# Mutating a minibinder against an HAD-IA family hydrolase

The target is an HAD-IA family hydrolase from Weeksellaceae.

Target sequence: MQKYILWDLDGTIVNSEDPAFKGHIFETACRKTGMVFNLSEQQYIGHTGKEVYKSVLQSNGIYDYANLEDGFNIWEDHAVRCLKENIAKVLPRDNVVDLWNYFHEIGIRQAVVTSSYEDIAIQYLKNIKIYEKCVSITSLDQVTRPKPDPEPYQLAMRNLGTEPSFCIAIEDSLSGICSAKSAGIYTIAWLTEGGDHRVEIADEVTTKLSTEMILKGWL

Starting binder sequence: MDKPWLTFWQMDEEEFLDMAYNIADVLKSLEDFLEFLEDYFVGDFDEEDYEYFEEIYNDEKSK

Predicted starting complex, target first:
């Protein structure tokens, strides 16, 4: 009976949800597209790119939804370019590399389920030297319906040839927790400071993730 | 039923209902369900939209 840990990436494995890092990316995208970035941290942290983009449009007095997809694609392209230019500044969360090394050693397979594009995900994992221990990446460019839809986790399990009872998901956001729970997976919310209070729908909630907590998820 | 917020997200009603029923199943209150949809769609809903969302939530919870 092969067991799997399905890891969210941004904010879970790496600190890419840091407000200063994200704020710089979104400010750059706004500046490159002739808009002002004036959102509070609450308006962009934990939100998808489309959620942030719509908030940016509203804050700039733009309410015409008819042509928004093309505008979003241009704005997002600038955001992704800025992210790639700064990707070396992104660090692993405390103990995550040790957790990946431990579970790799004891024969538990580990995969990533991310709302990031695949090339970005690969670069994060290579930068922190766990890419060789990752058996699968399910990324934004592989799904029709991203988180909170269960599709990303369902696709991951299908590609791994497994089912929910052999999996544990680790997430940091309400959207990701809903995605994993809707896919039927035992889900641990691994919060950072100021986490979303609605995470109590997770099966476990912690600020300090341990091997023991993860191993209990299969019991 | 075509809604502007569905068009912006390039989501048809069937895709929306699949997602909404899954989320309603997971969440523990109508308030949390409505807040989730407001966050996901960046909250430009009218009264008819809220009545629609409440019907979905109540339908899921009656199962």
């Amino acid at each position: 009976m092969q067991k799997y840990i399905l890891w969210d990436l941004d904010g879970t494995i790496v600190n890419s949800e840091d407000p200063a890092f994200k704020g710089h990316i979104f400010e750059t995208a706004c500046r490159k597209t002739g808009m002002v970035f004036n959102l509070s941290e609450q308006q962009y942290i934990g939100h998808t790119g489309k959620e942030v983009y719509k908030s940016v449009l509203q804050s700039n007095g733009i309410y015409d939804y008819a042509n928004l997809e093309d505008g979003f694609n241009i704005w997002e392209d600038h955001a992704v370019r800025c992210l790639k230019e700064n990707i070396a500044k992104v660090l692993p969360r405390d103990n995550v590399v040790d957790l990946w090394n431990y579970f790799h050693e004891i024969g538990i397979r580990q995969a990533v389920v991310t709302s990031s594009y695949e090339d970005i995900a690969i670069q994060y994992l290579k930068n922190i030297k766990i890419y060789e221990k990752c058996v699968s990446i399910t990324s934004l460019d592989q799904v029709t319906r991203p988180k909170p839809d269960p599709e990303p986790y369902q696709l991951a399990m299908r590609n791994l040839g497994t089912e929910p009872s052999f999996c544990i998901a680790i997430e940091d956001s309400l959207s990701g927790i809903c995605s994993a729970k809707s896919a039927g997976i035992y889900t641990i919310a691994w919060l950072t400071e100021g986490g979303d209070h609605r995470v109590e729908i997770a099966d476990e909630v912690t600020t300090k993730l341990s091997t023991e907590m993860i191993l209990k998820g299969w019991l | 039923m075509d809604k502007p917020w569905l068009t912006f997200w390039q989501m048809d009603e069937e895709e929306f209902l699949d997602m909404a029923y899954n989320i309603a199943d997971v969440l523990k209150s109508l308030e949390d369900f409505l807040e989730f949809l407001e966050d996901y769609f960046v909250g430009d809903f009218d009264e008819e939209d809220y009545e629609y969302f409440e019907e979905i939530y109540n339908d899921e919870k009656s199962k």

All structures and binding effects described here are computed, not measured.

## I23->L

Hypothetically, would I23->L make this binder worse or better at binding the target?

Result: Far better, by prediction. Both isoleucine and leucine, in the binder's second helix, rest against target P148 and C178, and binder Q10 gains a hydrogen bond to target E69. The unchanged partners at position 23 do not explain the gain, though leucine may suit the helix or this nonpolar patch better. This mutant becomes the parent sequence.

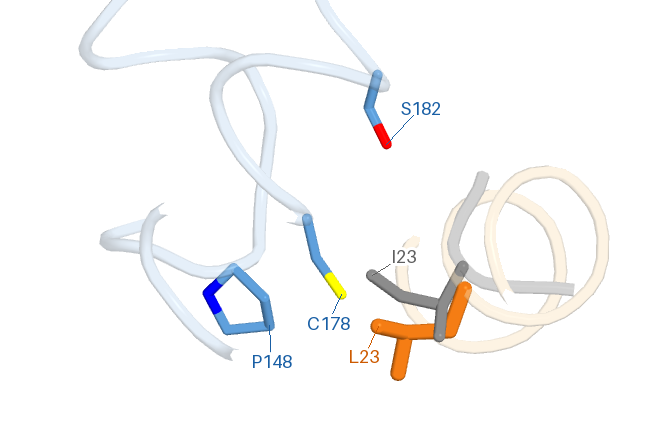
I23->L beside target P148, C178 and S182, with the old side chain gray, the new one orange and target residues blue. Dashes in these pictures mark polar contacts in a single prediction; the text counts only contacts that most of the models share.

## F41->A

Does F41->A sacrifice predicted binding strength?

Result: Yes, a great deal. Binder F41, in helix 3, forms a backbone hydrogen bond with target K54, and the mutant has no reliable bound structure. Alanine keeps the backbone atoms, so that bond alone does not explain the loss; the ring may support the binder's own fold. The parent sequence stays.

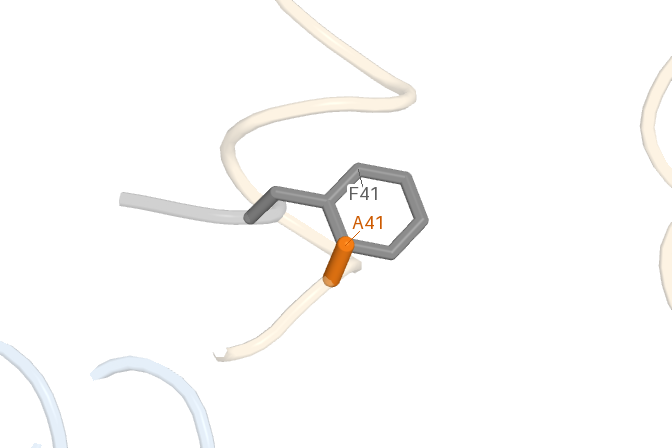
F41->A, with no target residue near enough to draw.

## L27->E, D32->T, E35->D and D44->N

Is predicted binding preserved in the mutant carrying L27->E, D32->T, E35->D and D44->N?

Result: No, it is sharply reduced. In the parent sequence, loop residue L27 touches target C178 and I201, D32 and E35 meet target R198, and D44 bonds with target K54 and Q58. The mutant cannot be placed with confidence and is dropped. Charging a nonpolar contact and disturbing two salt bridges could each contribute.

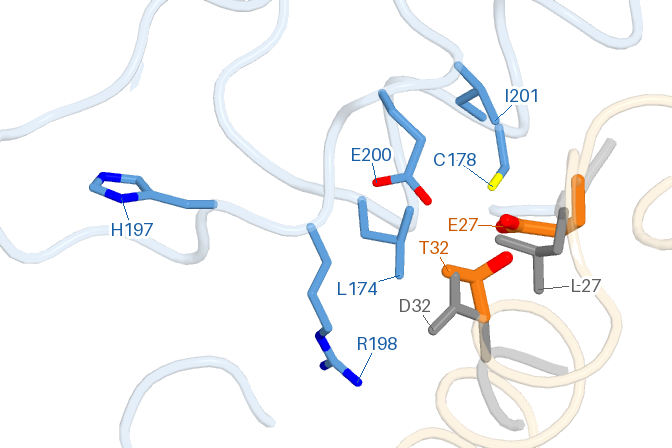
L27->E and D32->T with target L174, C178, H197, R198, E200 and I201.

## W9->F, Q10->N, E35->Q and D39->L

Are W9->F, Q10->N, E35->Q and D39->L together likely to strengthen binding?

Result: No, they are predicted to weaken it greatly. Before mutation, binder W9 lies against target K50 and E51, binder Q10 bonds to target E69, and both helix 3 acids pair with target R198. No dependable complex emerges afterward. Neutralizing both acids is a plausible cause, but so is shrinking the other two side chains. None is kept.

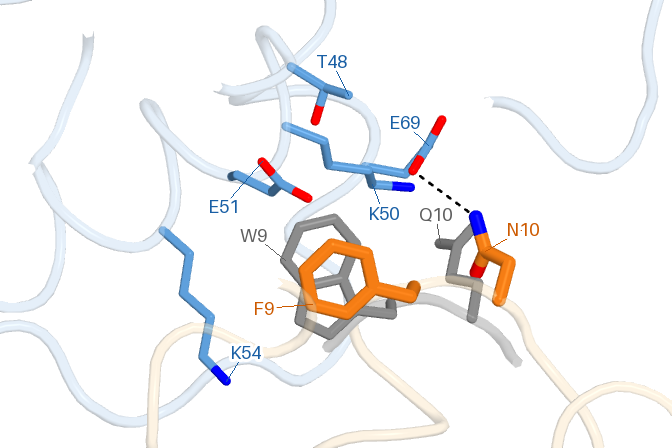
W9->F and Q10->N near target T48, K50, E51, K54 and E69.

## Q10->P, E15->A and E35->I

Do Q10->P, E15->A and E35->I leave the binder's predicted affinity intact?

Result: No, computed affinity drops. Binder P10 loses the hydrogen bond to target E69, and binder I35 only grazes target R198, where glutamate makes a salt bridge. These polar losses may outweigh the closer contact of binder A15 with target R145 and the new contacts of binder F8 with target K50 and F72. The parent sequence stands.

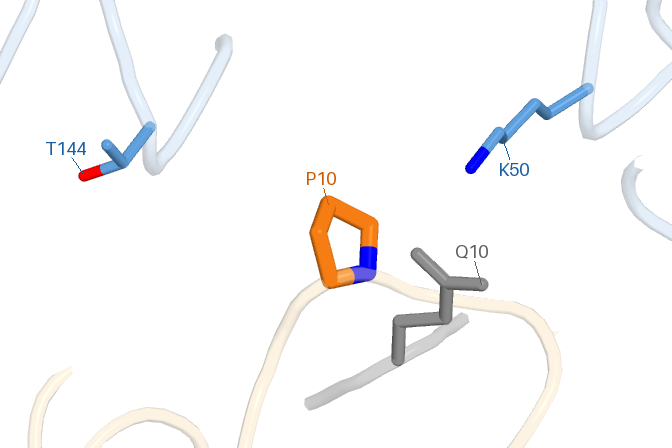
Q10->P near target K50 and T144, with the old binder overlaid on the new pose.

## F8->L, L23->Q, K28->R and F36->K

Would F8->L, L23->Q, K28->R and F36->K make the binder worse or better in the model?

Result: Far worse. Binder F8 normally nestles against target K54, Y65 and L68, binder K28 touches target I201, and binder L23 and F36 share the patch around target P148 and C178. The mutant finds no convincing position and is discarded. Polar glutamine and charged lysine probably suit that patch poorly, although neither is tested alone.

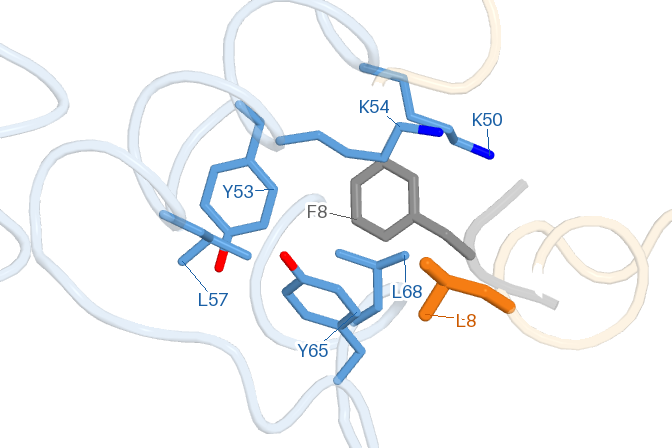
F8->L among target K50, Y53, K54, L57, Y65 and L68.

## D39->E

Does D39->E sacrifice predicted binding strength?

Result: No, modelled strength improves. This helix 3 position keeps its salt bridge to target R198, and binder F8 gains contact with target K50. Glutamate's extra methylene may let the same charge reach the arginine with less strain. The mutation joins the parent sequence.

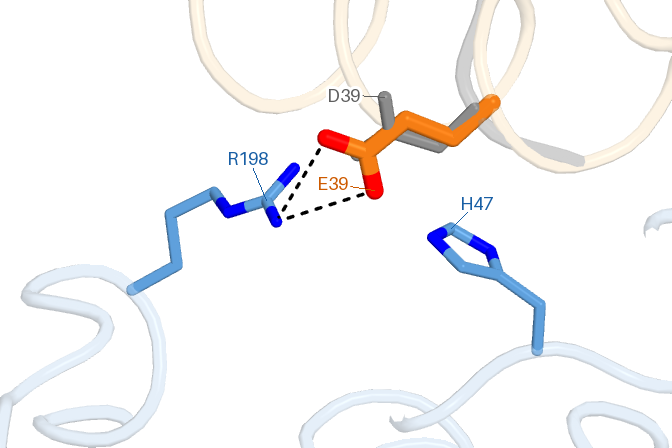
D39->E with target H47 and R198.

## Y40->Q

Is predicted binding preserved in the Y40->Q mutant?

Result: No, it is reduced. Glutamine in helix 3 still touches target P148, but may cover it less well than an aromatic ring. Binder F8 gains a backbone hydrogen bond to target K50, while binder F8, E35 and V42 lose packing against target Y53, R198 and S55, respectively. The parent sequence is unchanged.

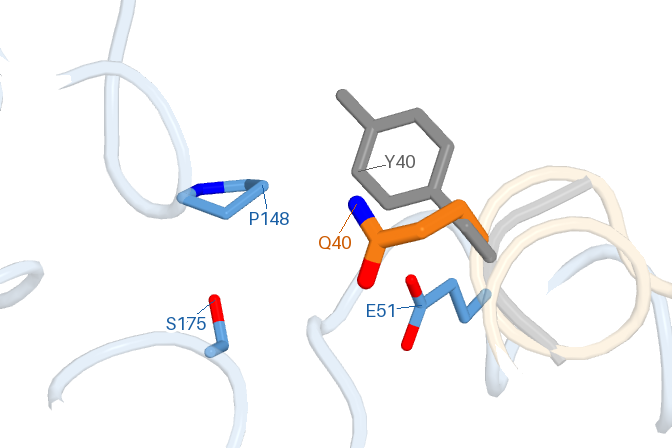
Y40->Q beside target E51, P148 and S175.

## M19->Q, N22->R and L27->F

Are M19->Q, N22->R and L27->F likely to strengthen binding?

Result: No, predicted binding is much weaker. In helix 2, binder Q19 gives up methionine's contact with target P148, while binder R22 pairs with target D149 but approaches the positive target R145. Binder F27 adds contact with target L174. The salt bridge to target R145 passes from binder D18 to E15, and binder W9 leaves target E51. Lost nonpolar cover or a bulkier loop might shift the binder. The set is rejected.

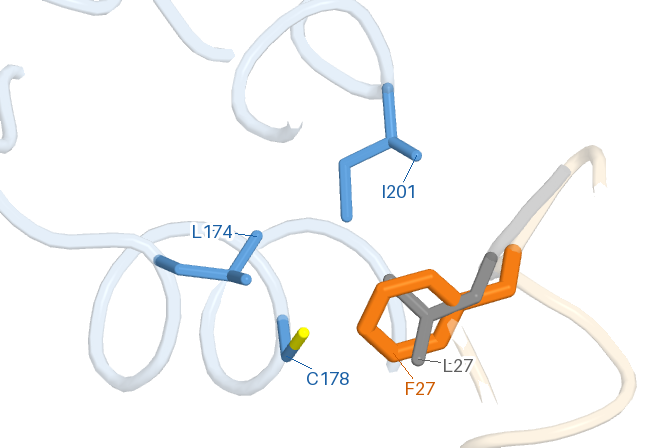
L27->F with target L174, C178 and I201.

## Y40->K

Does Y40->K leave predicted affinity intact?

Result: No, computed affinity falls. The lysine keeps contact with target P148 and adds a salt bridge to target E51, and binder F8 and W9 also gain contacts. The contacts therefore do not explain the decline. Perhaps the ion pair cannot repay losing the ring and partly burying a charge. The parent sequence keeps Y40.

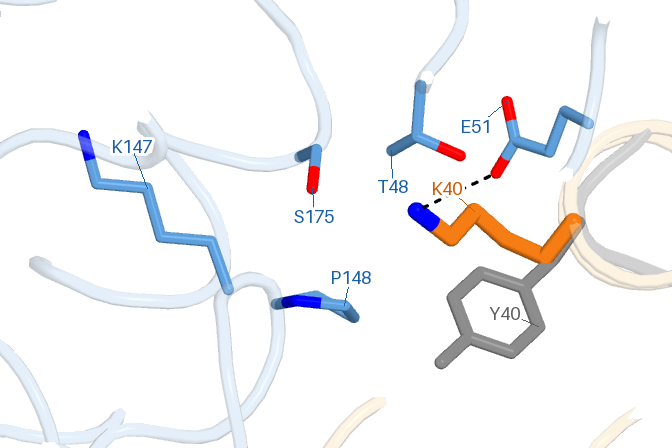
Y40->K near target T48, E51, K147, P148 and S175.

## W9->Y, N22->F, L23->P and E35->K

Hypothetically, would W9->Y, N22->F, L23->P and E35->K make binding worse or better?

Result: Far worse, as computed. In the parent sequence, W9 meets target K50 and E51, N22 skims the surface, L23 covers target P148 and C178, and E35 pairs with target R198. The mutant's placement is too uncertain to read. Proline could disrupt helix 2 and lysine could repel target R198, but the causes cannot be separated. Nothing carries forward.

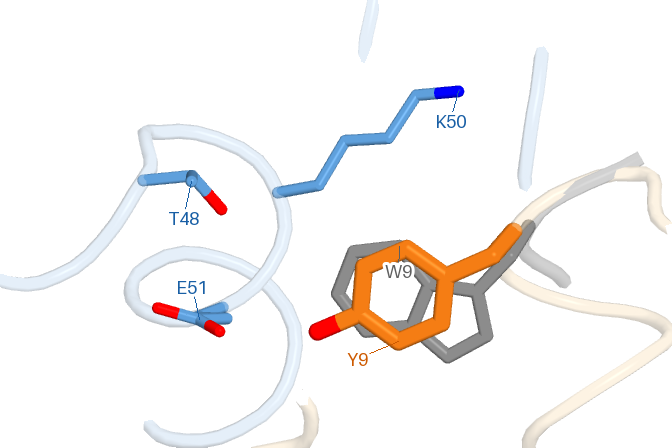
W9->Y with target T48, K50 and E51.

## F8->M, E15->M, L23->I and D32->E

Do F8->M, E15->M, L23->I and D32->E sacrifice predicted binding strength?

Result: Yes, heavily. The mutations remove a ring from target K50, Y53, K54 and L68, reverse the favorable I23->L, and lengthen an acid that hydrogen bonds to target H197. Binder E15 has no stable contact to lose. Without a trustworthy bound structure, the blame remains shared, and the parent sequence stays.

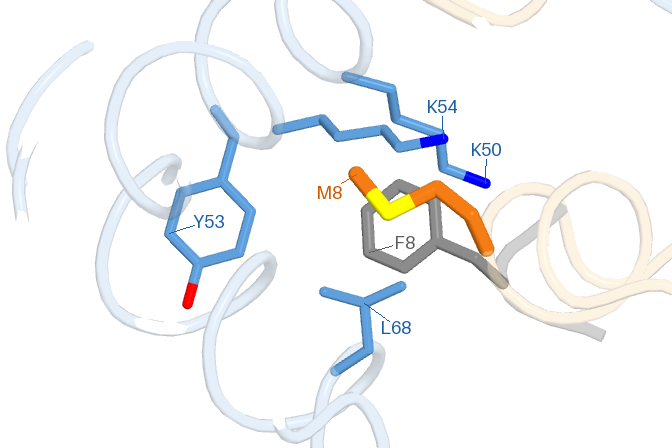
F8->M beside target K50, Y53, K54 and L68.

## Q10->G, N22->R, V26->L and E47->D

Is predicted binding preserved with Q10->G, N22->R, V26->L and E47->D?

Result: Preserved and improved. Binder R22 replaces a glancing contact with a salt bridge to target D149 and packing against target P150, despite the nearby positive target R145. Binder L26 meets target C178 and K181, as valine does. Binder G10 lets go of target E69, and position 47 has no stable contact either way. The new ion pair and larger leucine may outweigh some packing lost by binder L23 and L27, though N22->R also appears in an earlier, much poorer mutant. All four enter the parent sequence.

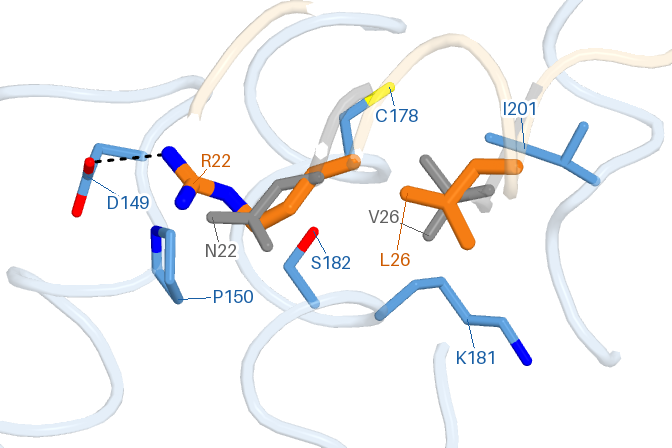
V26->L and N22->R with target D149, P150, C178, K181, S182 and I201.

## K28->R

Is K28->R likely to strengthen binding?

Result: No, it is predicted to be about neutral. Arginine in this binder loop keeps lysine's contact with target I201 and also touches target E200, hydrogen bonding to its backbone. Such a bond may gain little over bonding to water. The parent sequence retains K28.

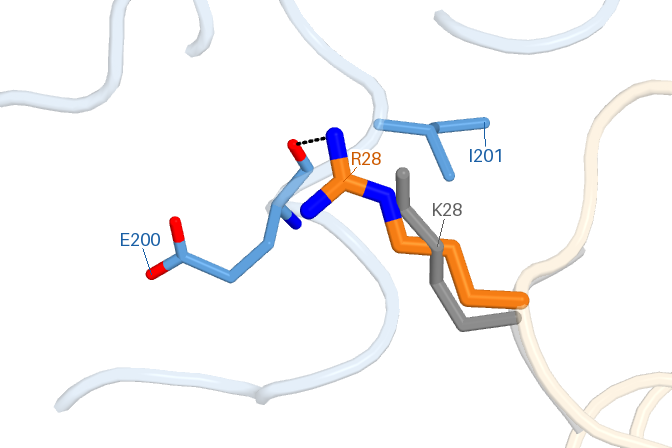
K28->R next to target E200 and I201.

## T7->K, Y40->Q and E54->K

Do T7->K, Y40->Q and E54->K leave predicted affinity unchanged?

Result: No, computed affinity actually increases. Binder positions 7 and 54, in helices 1 and 4, make no lasting target contact before or after, and binder Q40 touches target P148 as tyrosine does. Binder W9 gains contact with target K54, and binder L23 regains target P148. Since Y40->Q alone hurts an earlier parent sequence, the lysines or the changed background may compensate, perhaps by tempering the binder's negative charge. All three are kept.

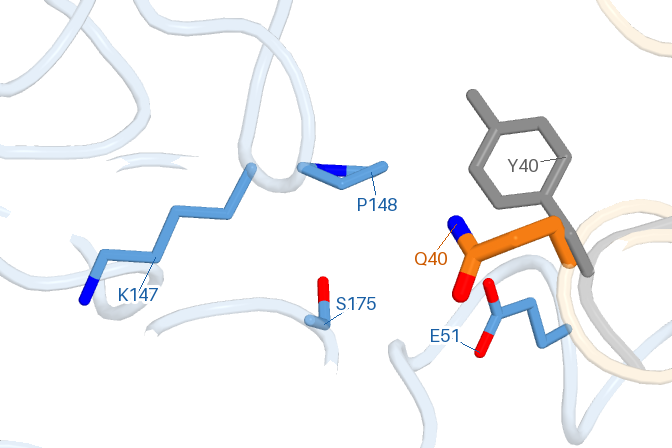
Y40->Q with target E51, K147, P148 and S175.

## D49->E

Hypothetically, would D49->E make binding worse or better?

Result: Worse, by prediction. Neither acid at this helix 4 position steadily touches the target, so direct contacts offer no explanation. Elsewhere, binder F8 and W9 lose target Y65 and K54, respectively, while binder E15 and F41 gain target R145 and P148. The parent sequence keeps D49.

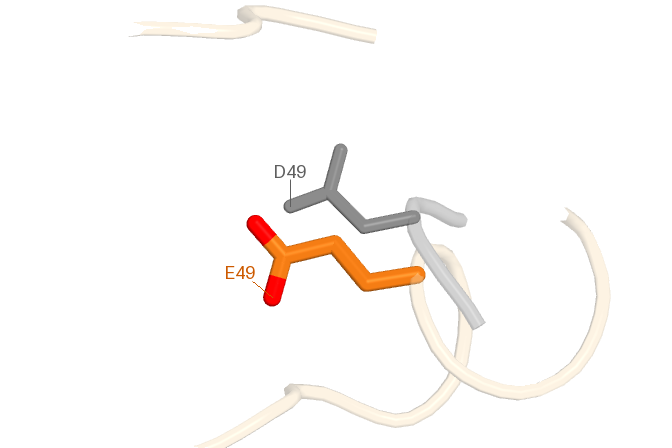
D49->E, with no target residue close enough to show.

## W9->G

Does W9->G sacrifice predicted binding strength?

Result: Yes, severely. Binder W9, in helix 1, spreads across target K50, E51 and K54, whereas glycine merely brushes K50. Binder L23 and D32 also lose their contacts with target P148 and H197. The broad ring probably anchors the binder against the carbon stretches of those charged side chains. The mutation is not kept.

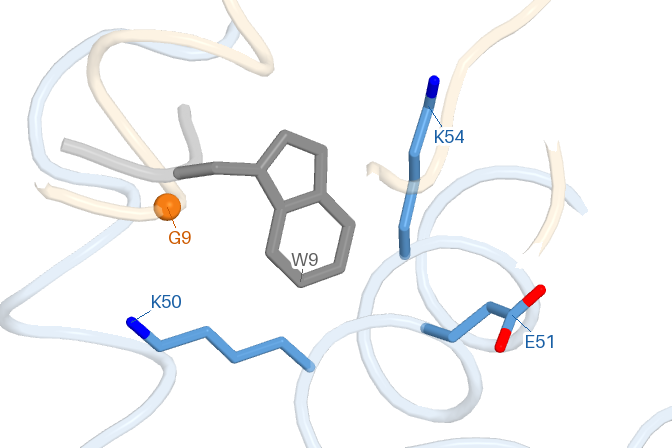
W9->G beside target K50, E51 and K54.

## The final design and what the target wants

The best design carries T7->K, Q10->G, N22->R, I23->L, V26->L, D39->E, Y40->Q, E47->D and E54->K. It is predicted to bind far better than the start, with a confidently modelled interface.

Final sequence: MDKPWLKFWGMDEEEFLDMAYRLADLLKSLEDFLEFLEEQFVGDFDDEDYEYFKEIYNDEKSK

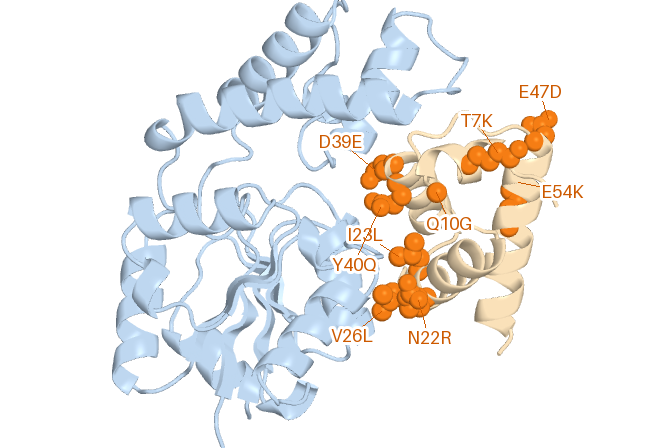
The final complex, with the target pale blue, the binder pale orange and side chains that differ from the start as orange spheres.

The predictions favor large aromatic side chains against the target surface around K50, E51 and K54. Single mutations support keeping binder W9 and F41, while the case for binder F8 rests on contacts and combined mutants.

Around target P148, L174, C178 and I201, they favor nonpolar cover from binder L23, L26, L27 and F36, with leucine clearly preferred to isoleucine at position 23. Binder position 40 prefers tyrosine in single comparisons, though glutamine is accommodated in combination.

Charge pairs flank this patch. Glutamate is favored over aspartate at binder position 39, opposite target R198, and binder R22 pairs with target D149, although its own contribution is not isolated.

The predictions argue against stripping the aromatic anchors, adding polar side chains to the nonpolar patch, or removing the acids facing target R198, the last two judged largely from combined mutations. An added salt bridge or hydrogen bond need not improve predicted binding, and even a conservative mutation away from the interface can reduce it.